# Minibinder design against a Dictyostelia 4'-phosphopantetheinyl transferase domain-containing protein

Target sequence: MSKVLYKIYGIGNDIVKISRFSKNSDNERFLRRAFHQQEIDRFYHLKTVNQEKALQYLAGRWAAKESVYKAFRGIDRSRLPFPNIKIASRDDGSPVVELQDSTMELANQLNIANIHLSISHDEDYAIANVILEEKLILDQQHQQRQTDHCFITDDIGNNSRSK

Starting binder: DDDDERMNRIAERFYDIYAEEKGEEEGEDVLMYAMYLYLRGDFTVDEIEEMTPEEVIEAARRAMQ

Structure prediction before any mutation:
């Protein structure tokens, strides 16, 4: 009988000035490179209703993508383009991460089972926090394995080494 | 001109330089990296304006680590 455990893989956060998006949000080249098309469409819709809310939305999605990127601990940057880190809305309006294409495949290879996201705004700042959880399957019949090297992480000494 | 509008023009200049020499994808990349540096707050608009495209890319890569 196998046991399922969840372990924190990584944590990321980011804070950004909302007002810094006031002009770059008119730049379609920037938007295409930084956001998923569905996020861009939502931003333009919000812009027709309330410019301040539109900028809050865009800055919040940016901070969320940066937080997800950081939570992957710098692994395989070519598979973490920001448009592949789509931030959708649940029915209750809360944000959720929907990884796309090669970024989703990377998460699967790392056994990332849960991605937790929270976004907040105050005045001219948006902040996002992300936790990635990996799923571990432990087989209780393999007591002689070298599994003591499997995911024993030291809080202090387990930063990713840069290449 | 405020810093945001000026930064947008600077980023488009980086695009123009690289897109002509290297191609559309590379132009969009350097534009994105210039904007990334601005949004992080690590560099002023004046500092980014004085960078070469290669310096923008290198600075962005360092910031992403």
């Amino acid at each position: 009988m196998s046991k399922v455990l969840y372990k924190i893989y990584g944590i990321g956060n980011d804070i950004v000035k909302i007002s810094r998006f006031s002009k770059n949000s008119d730049n379609e080249r920037f938007l295409r490179r930084a956001f998923h098309q569905q996020e861009i469409d939502r931003f333009y819709h919000l812009k027709t209703v309330n410019q301040e809310k539109a900028l809050q939305y865009l800055a919040g999605r940016w901070a969320a993508k940066e937080s997800v990127y950081k939570a992957f601990r710098g692994i395989d940057r070519s598979r973490l383009p920001f448009p592949n880190i789509k931030i959708a809305s649940r029915d209750d309006g809360s944000p959720v991460v929907e990884l796309q294409d090669s970024t989703m495949e990377l998460a699967n290879q790392l056994n990332i089972a849960n991605i937790h996201l929270s976004i907040s705004h105050d005045e001219d700042y948006a902040i996002a926090n992300v936790i990635l959880e990996e799923k571990l399957i432990l087989d209780q019949q393999h007591q002689q394995r070298q599994t003591d090297h499997c995911f024993i992480t030291d809080d202090i000494g387990n930063n990713s080494r840069s290449k | 001109d405020d810093d945001d509008e000026r930064m947008n023009r600077i980023a488009e200049r980086f695009y123009d330089i690289y897109a002509e020499e290297k191609g559309e994808e590379e132009g969009e990349d350097v534009l994105m990296y210039a904007m990334y540096l601005y949004l992080r707050g690590d560099f002023t608009v004046d500092e980014i304006e004085e960078m070469t495209p290669e310096e923008v890319i290198e600075a962005a890569r360092r910031a992403m680590q």

All structures and binding outcomes here are computed predictions, with no affinity measurements behind them.

## Helices 1 and 2 along the target's R29 and F30

Step 1, D29G/L31K, makes binding far less likely, by the model, so the starting binder remains the template, the best design so far. In its helix 2, D29 forms a salt bridge with target R33, and L31 rests against target R29 and F30. The variant cannot be placed reliably. Glycine may loosen the helix, and lysine may suit an aromatic and basic patch poorly, but the effects cannot be separated.

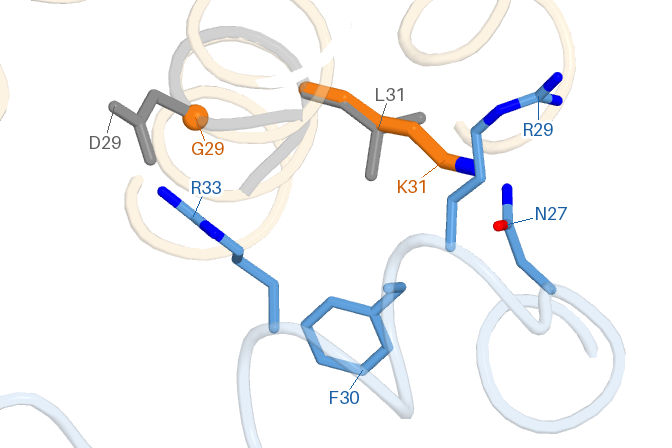
L31K and D29G laid onto the earlier pose near target N27, R29, F30 and R33, with old side chains gray, new ones orange and target residues blue. The close-ups each come from a single predicted structure, whose polar contacts are dashed; the discussion ignores those that don't recur across predictions.

Step 2, E5R/Y15L in helix 1, is far less likely to bind than the template, by the model. Binder E5 lies against target K23, where arginine brings like charges together. L15 still touches target R29 but lacks the tyrosine's hydrogen bond to it. Either change could outweigh a new hydrogen bond from binder N8 to the target's K23 backbone.

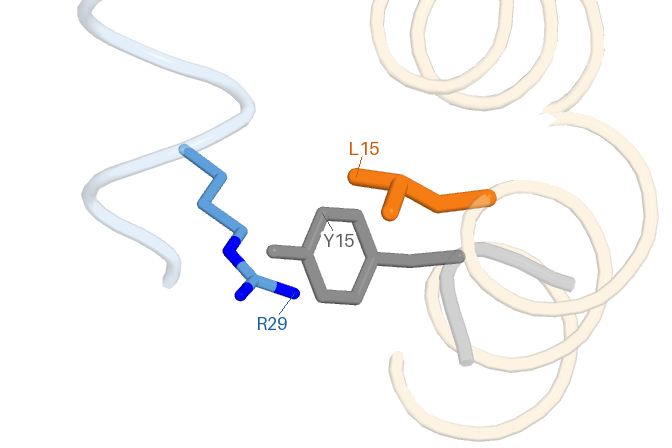
Y15L beside target R29.

With E12K/L39K, step 3, the modelled chance of binding falls sharply, and the pose becomes uncertain. In the template, E12 hydrogen-bonds to target N27 and pairs with R29, while L39 sits among target R20, F21, F30 and W62. Reversing a paired charge and putting lysine into an aromatic pocket are both plausible causes.

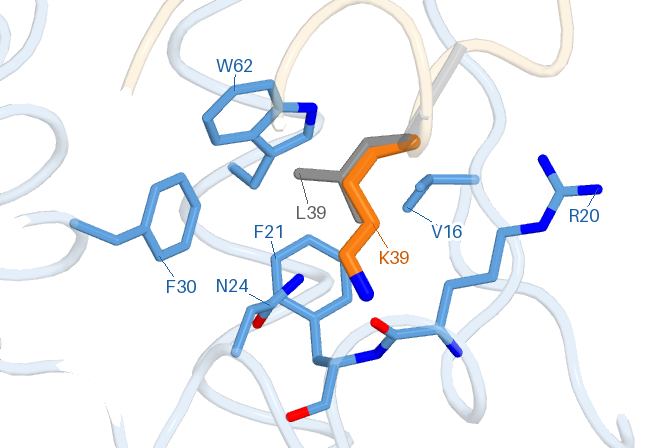
L39K laid onto the earlier pose among target R20, F21, F30 and W62.

## Helix 2 and the binder's C-terminus

Step 4, Y36V/Q65F, leaves binding about as likely, by the model, and is not kept. Valine in helix 2 retains the tyrosine's contact with target W62 but loses its hydrogen bond to E66. At the binder's C-terminus, where Q65 has no steady partner, phenylalanine meets target R73 and G74. The hydrogen bond may be dispensable, or the new contacts may offset its loss.

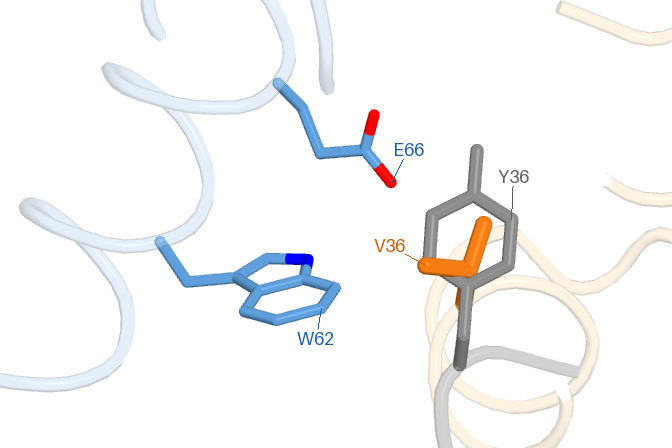
Y36V beside target W62 and E66.

The model finds D29L/Q65L, step 5, less likely to bind. Binder L29 exchanges the salt bridge to target R33 for simple packing, and L65 only grazes target R77. Binder M32 also loses touch with target F30. The cost could come from either substitution or from that shift.

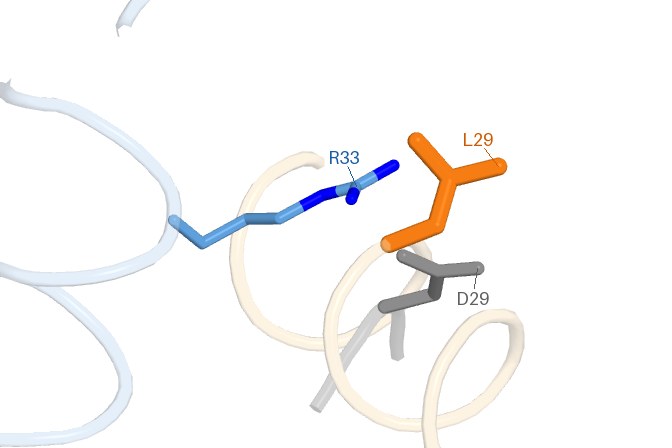
D29L beside target R33.

Step 6 is L39A alone, and it lowers the predicted likelihood of binding. Alanine still touches target F21, and its backbone hydrogen-bonds to the target's K17 backbone, but it no longer reaches R20, F30 or W62. Other contacts rearrange, with binder Y15 losing its hydrogen bond to target R29. The pocket appears to need more hydrocarbon than a methyl group supplies.

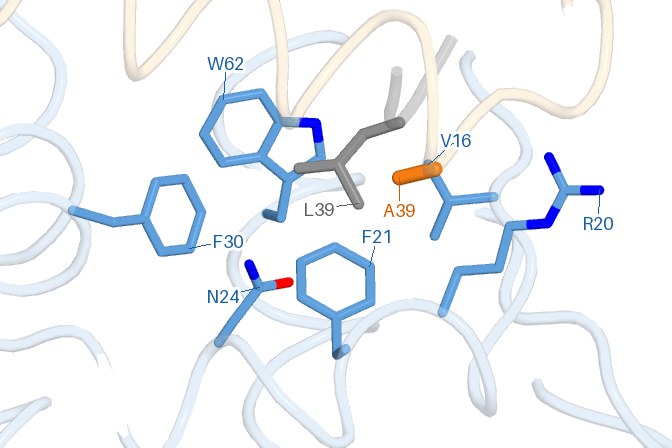
L39A among target R20, F21, F30 and W62.

## The face from the target's R20 to R33

L31Y/G41W, step 7, is far less likely to bind, by the model. No dependable pose emerges. Tyrosine may crowd the space that binder L31 fills against target R29 and F30. Alternatively, tryptophan may distort the loop after helix 2, where binder G41 just brushes target R20.

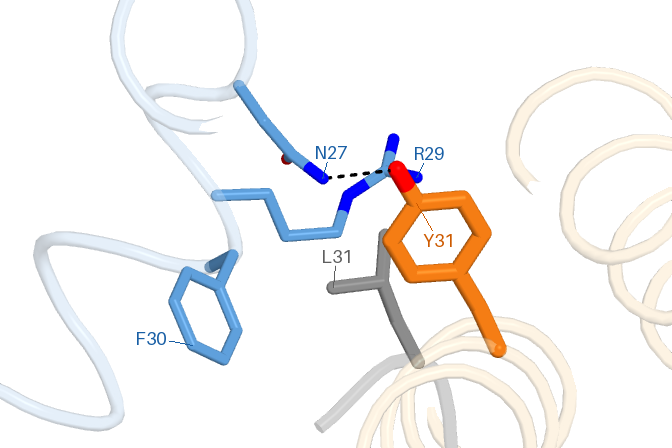
L31Y near target N27, R29 and F30.

Step 8, Y15Q/E25G, also makes predicted binding much less likely. Again the model cannot settle on a placement. Binder Y15 offers target R29 both a ring and a hydrogen bond, and glutamine has no ring. Binder E25 makes only marginal contact with target R33, but glycine there could destabilize helix 2.

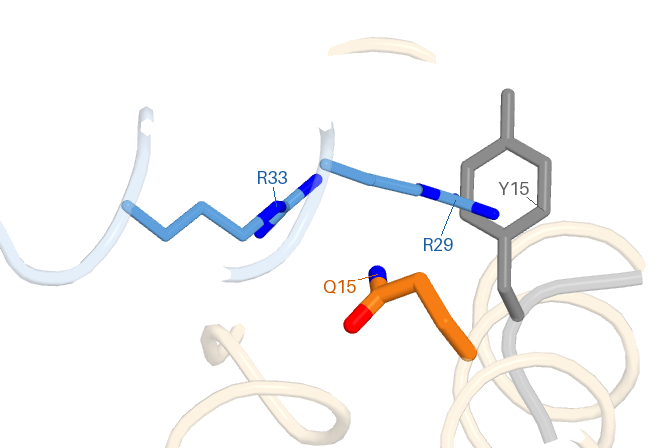
Y15Q near target R29 and R33.

For D2E/E5L, step 9, the model makes binding less likely. Binder position 2 has no steady contact before or after, and L5 touches target K23 as E5 does. Farther away, binder M32 loses target F30 and A34. The local contacts do not explain the result, though removing an acid beside a lysine may contribute.

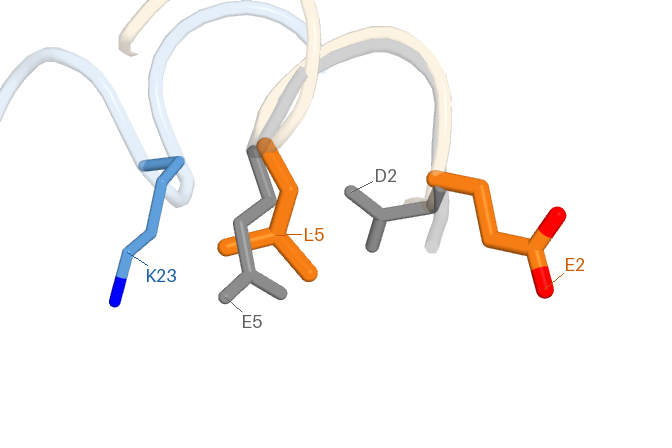
E5L and D2E, with target K23.

Step 10, D4S/M64R, is more likely to bind, by the model, and becomes the template. Near the start of helix 1, D4 touches target R20 and K23 and hydrogen-bonds to S22. The smaller serine instead hydrogen-bonds to the target backbone at R20, K23 and N24. In helix 4, M64 leans on target Y69 and R77, whereas R64 keeps the Y69 packing and makes backbone hydrogen bonds with both. Either end could supply the gain.

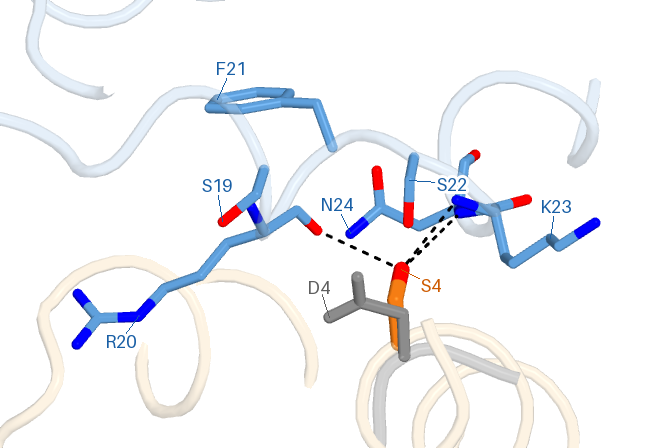
D4S beside target R20, S22, K23 and N24.

E12Q, step 11, leaves the binder less likely to bind in the model. Glutamine loses the hydrogen bond to target N27 and the salt bridge to R29, keeping only faint contact. Binder E28 pairs with that arginine instead, evidently without compensating. Since glutamine is nearly the size of glutamate, the charge probably matters.

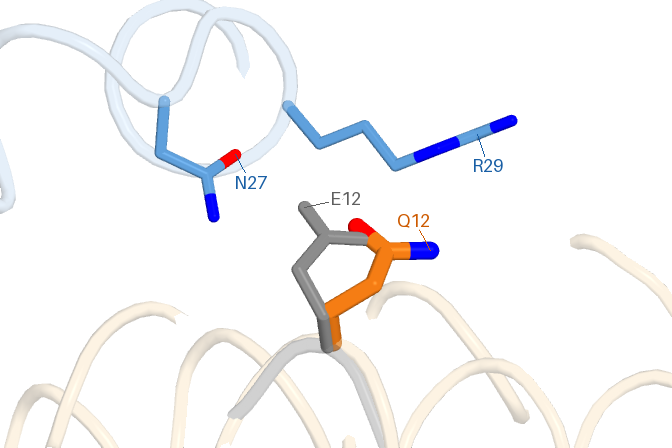
E12Q beside target N27 and R29.

Step 12, Y38Q, brings a large fall in the predicted chance of binding. The helix 2 tyrosine lies against target R20, while glutamine hydrogen-bonds to target N24 instead. Binder S4 loses its bonds to the target's R20 and N24 backbone, and binder E28 its salt bridge to target R33. The ring may therefore help position the surrounding interface.

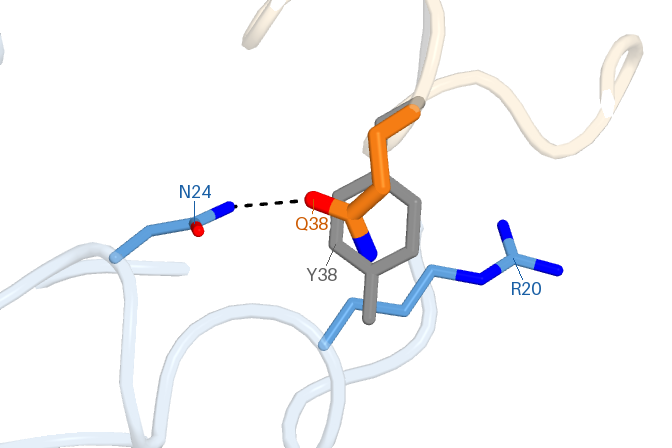
Y38Q beside target R20 and N24.

## The patch around the target's W62 and its rim

Step 13, L39I, makes binding more likely, by the model, and is carried forward. Isoleucine keeps the leucine's contacts with target F21, F30 and W62 and the backbone hydrogen bond to R20, giving up only the packing against R20. No new contact explains the gain. Its branching may simply fit the pocket better at the same volume.

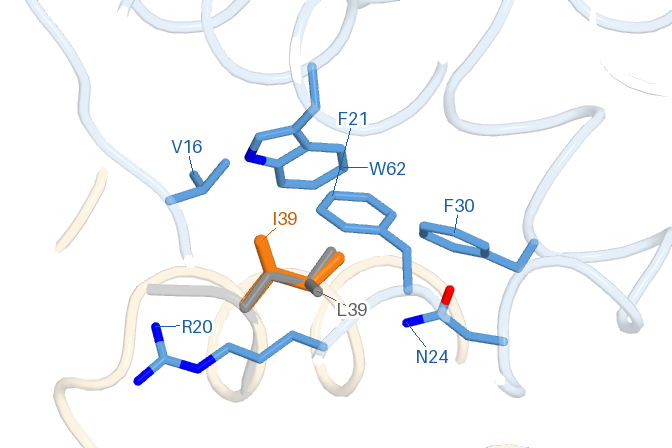
L39I among target R20, F21, F30 and W62.

The model rates M32F/R40E, step 14, more likely to bind, and both substitutions join the template. Binder F32 keeps the methionine's contacts with target R33, A34 and W62 and trades F30 for F82, plausibly suiting this aromatic patch. Binder R40 pairs with target E66 but sits near the like-charged K70. E40 gives up both and hydrogen-bonds to target W62, though it lies near the acidic D14 and E66.

Elsewhere, binder I39 gains target V16, binder E28 moves from target R33 to R29, and binder E24 forms a salt bridge with that R29. Neither substitution can be credited alone.

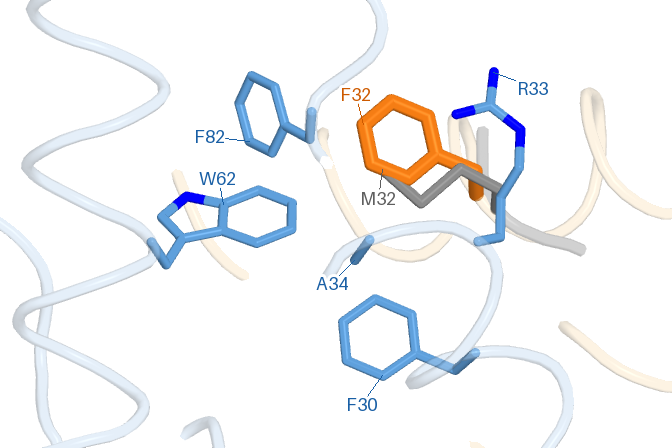
M32F among target F30, R33, A34, W62 and F82.

Step 15, E24Q/Y36L, is about as likely to bind, by the model, so the template stands. Binder Q24 loses the salt bridge to target R29. L36, like valine earlier, keeps target W62 and drops E66. Both lost polar contacts appear expendable.

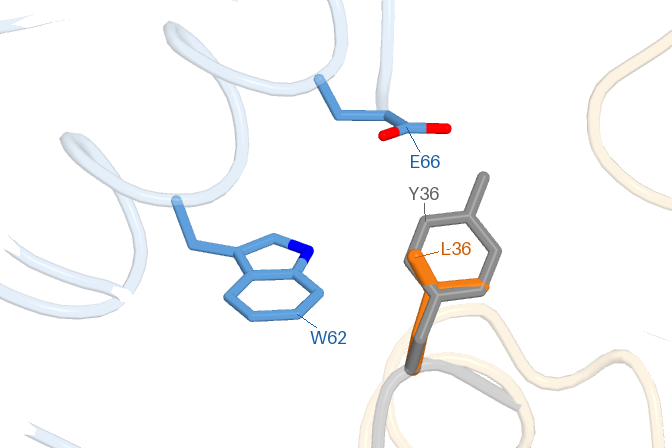
Y36L beside target W62 and E66.

With D29L/R61K, step 16, predicted binding is essentially unchanged, and the pair is not adopted. Binder L29 gives up the salt bridge and scarcely reaches target R33. In helix 4, R61 rests against the like-charged target R77, while lysine makes no steady contact. Relief of that repulsion might offset the lost bridge, or the bridge may matter little. The different template and partner substitution prevent a direct comparison with step 5.

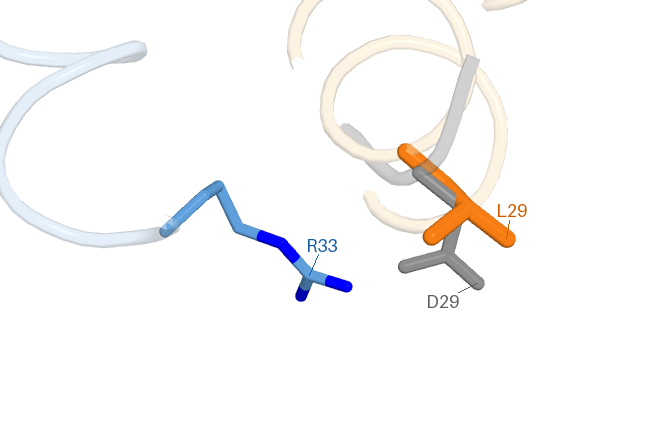
D29L beside target R33.

## The interface as a whole

The best design is the template from step 14, carrying D4S/M32F/L39I/R40E/M64R. By the model, it is far more likely to bind than the starting binder, and its interface is predicted with confidence.

Final binder: DDDSERMNRIAERFYDIYAEEKGEEEGEDVLFYAMYLYIEGDFTVDEIEEMTPEEVIEAARRARQ

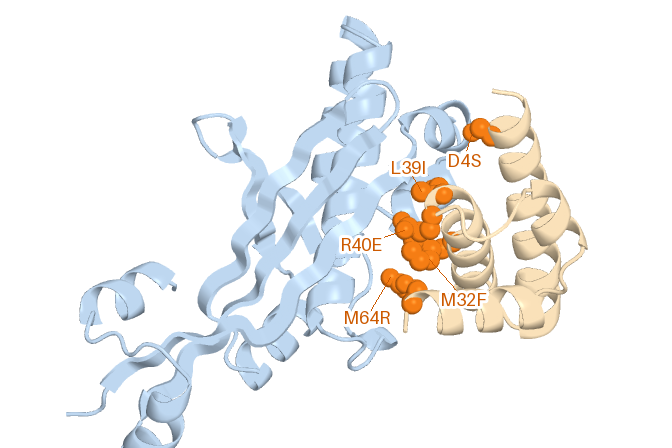
The final complex, with the target pale blue, the binder pale orange and side chains that differ from the start as orange spheres.

The predictions favor a nonpolar face on binder helix 2. Position 39 needs a substantial aliphatic side chain against target F21, F30 and W62, with isoleucine ahead of leucine and alanine behind it. Position 38 prefers tyrosine to glutamine against target R20. Position 36 seems to need only hydrophobic contact with target W62.

Around target R29, the predictions favor an acid at binder position 12. Binder Y15, L31 and E5 are also worth retaining, although they are changed only in pairs. The favored combinations S4 with R64 and F32 with E40 are best kept together, since their individual contributions are unresolved.

The designs predicted to fare worst put positive charge at binder positions 5, 12, 31 or 39, glycine into helix 2, bulky rings at 31 and 41, or glutamine in place of Y15 or Y38. Avoid those, and explore instead at binder positions 24, 36 and 61, where the model appears more tolerant.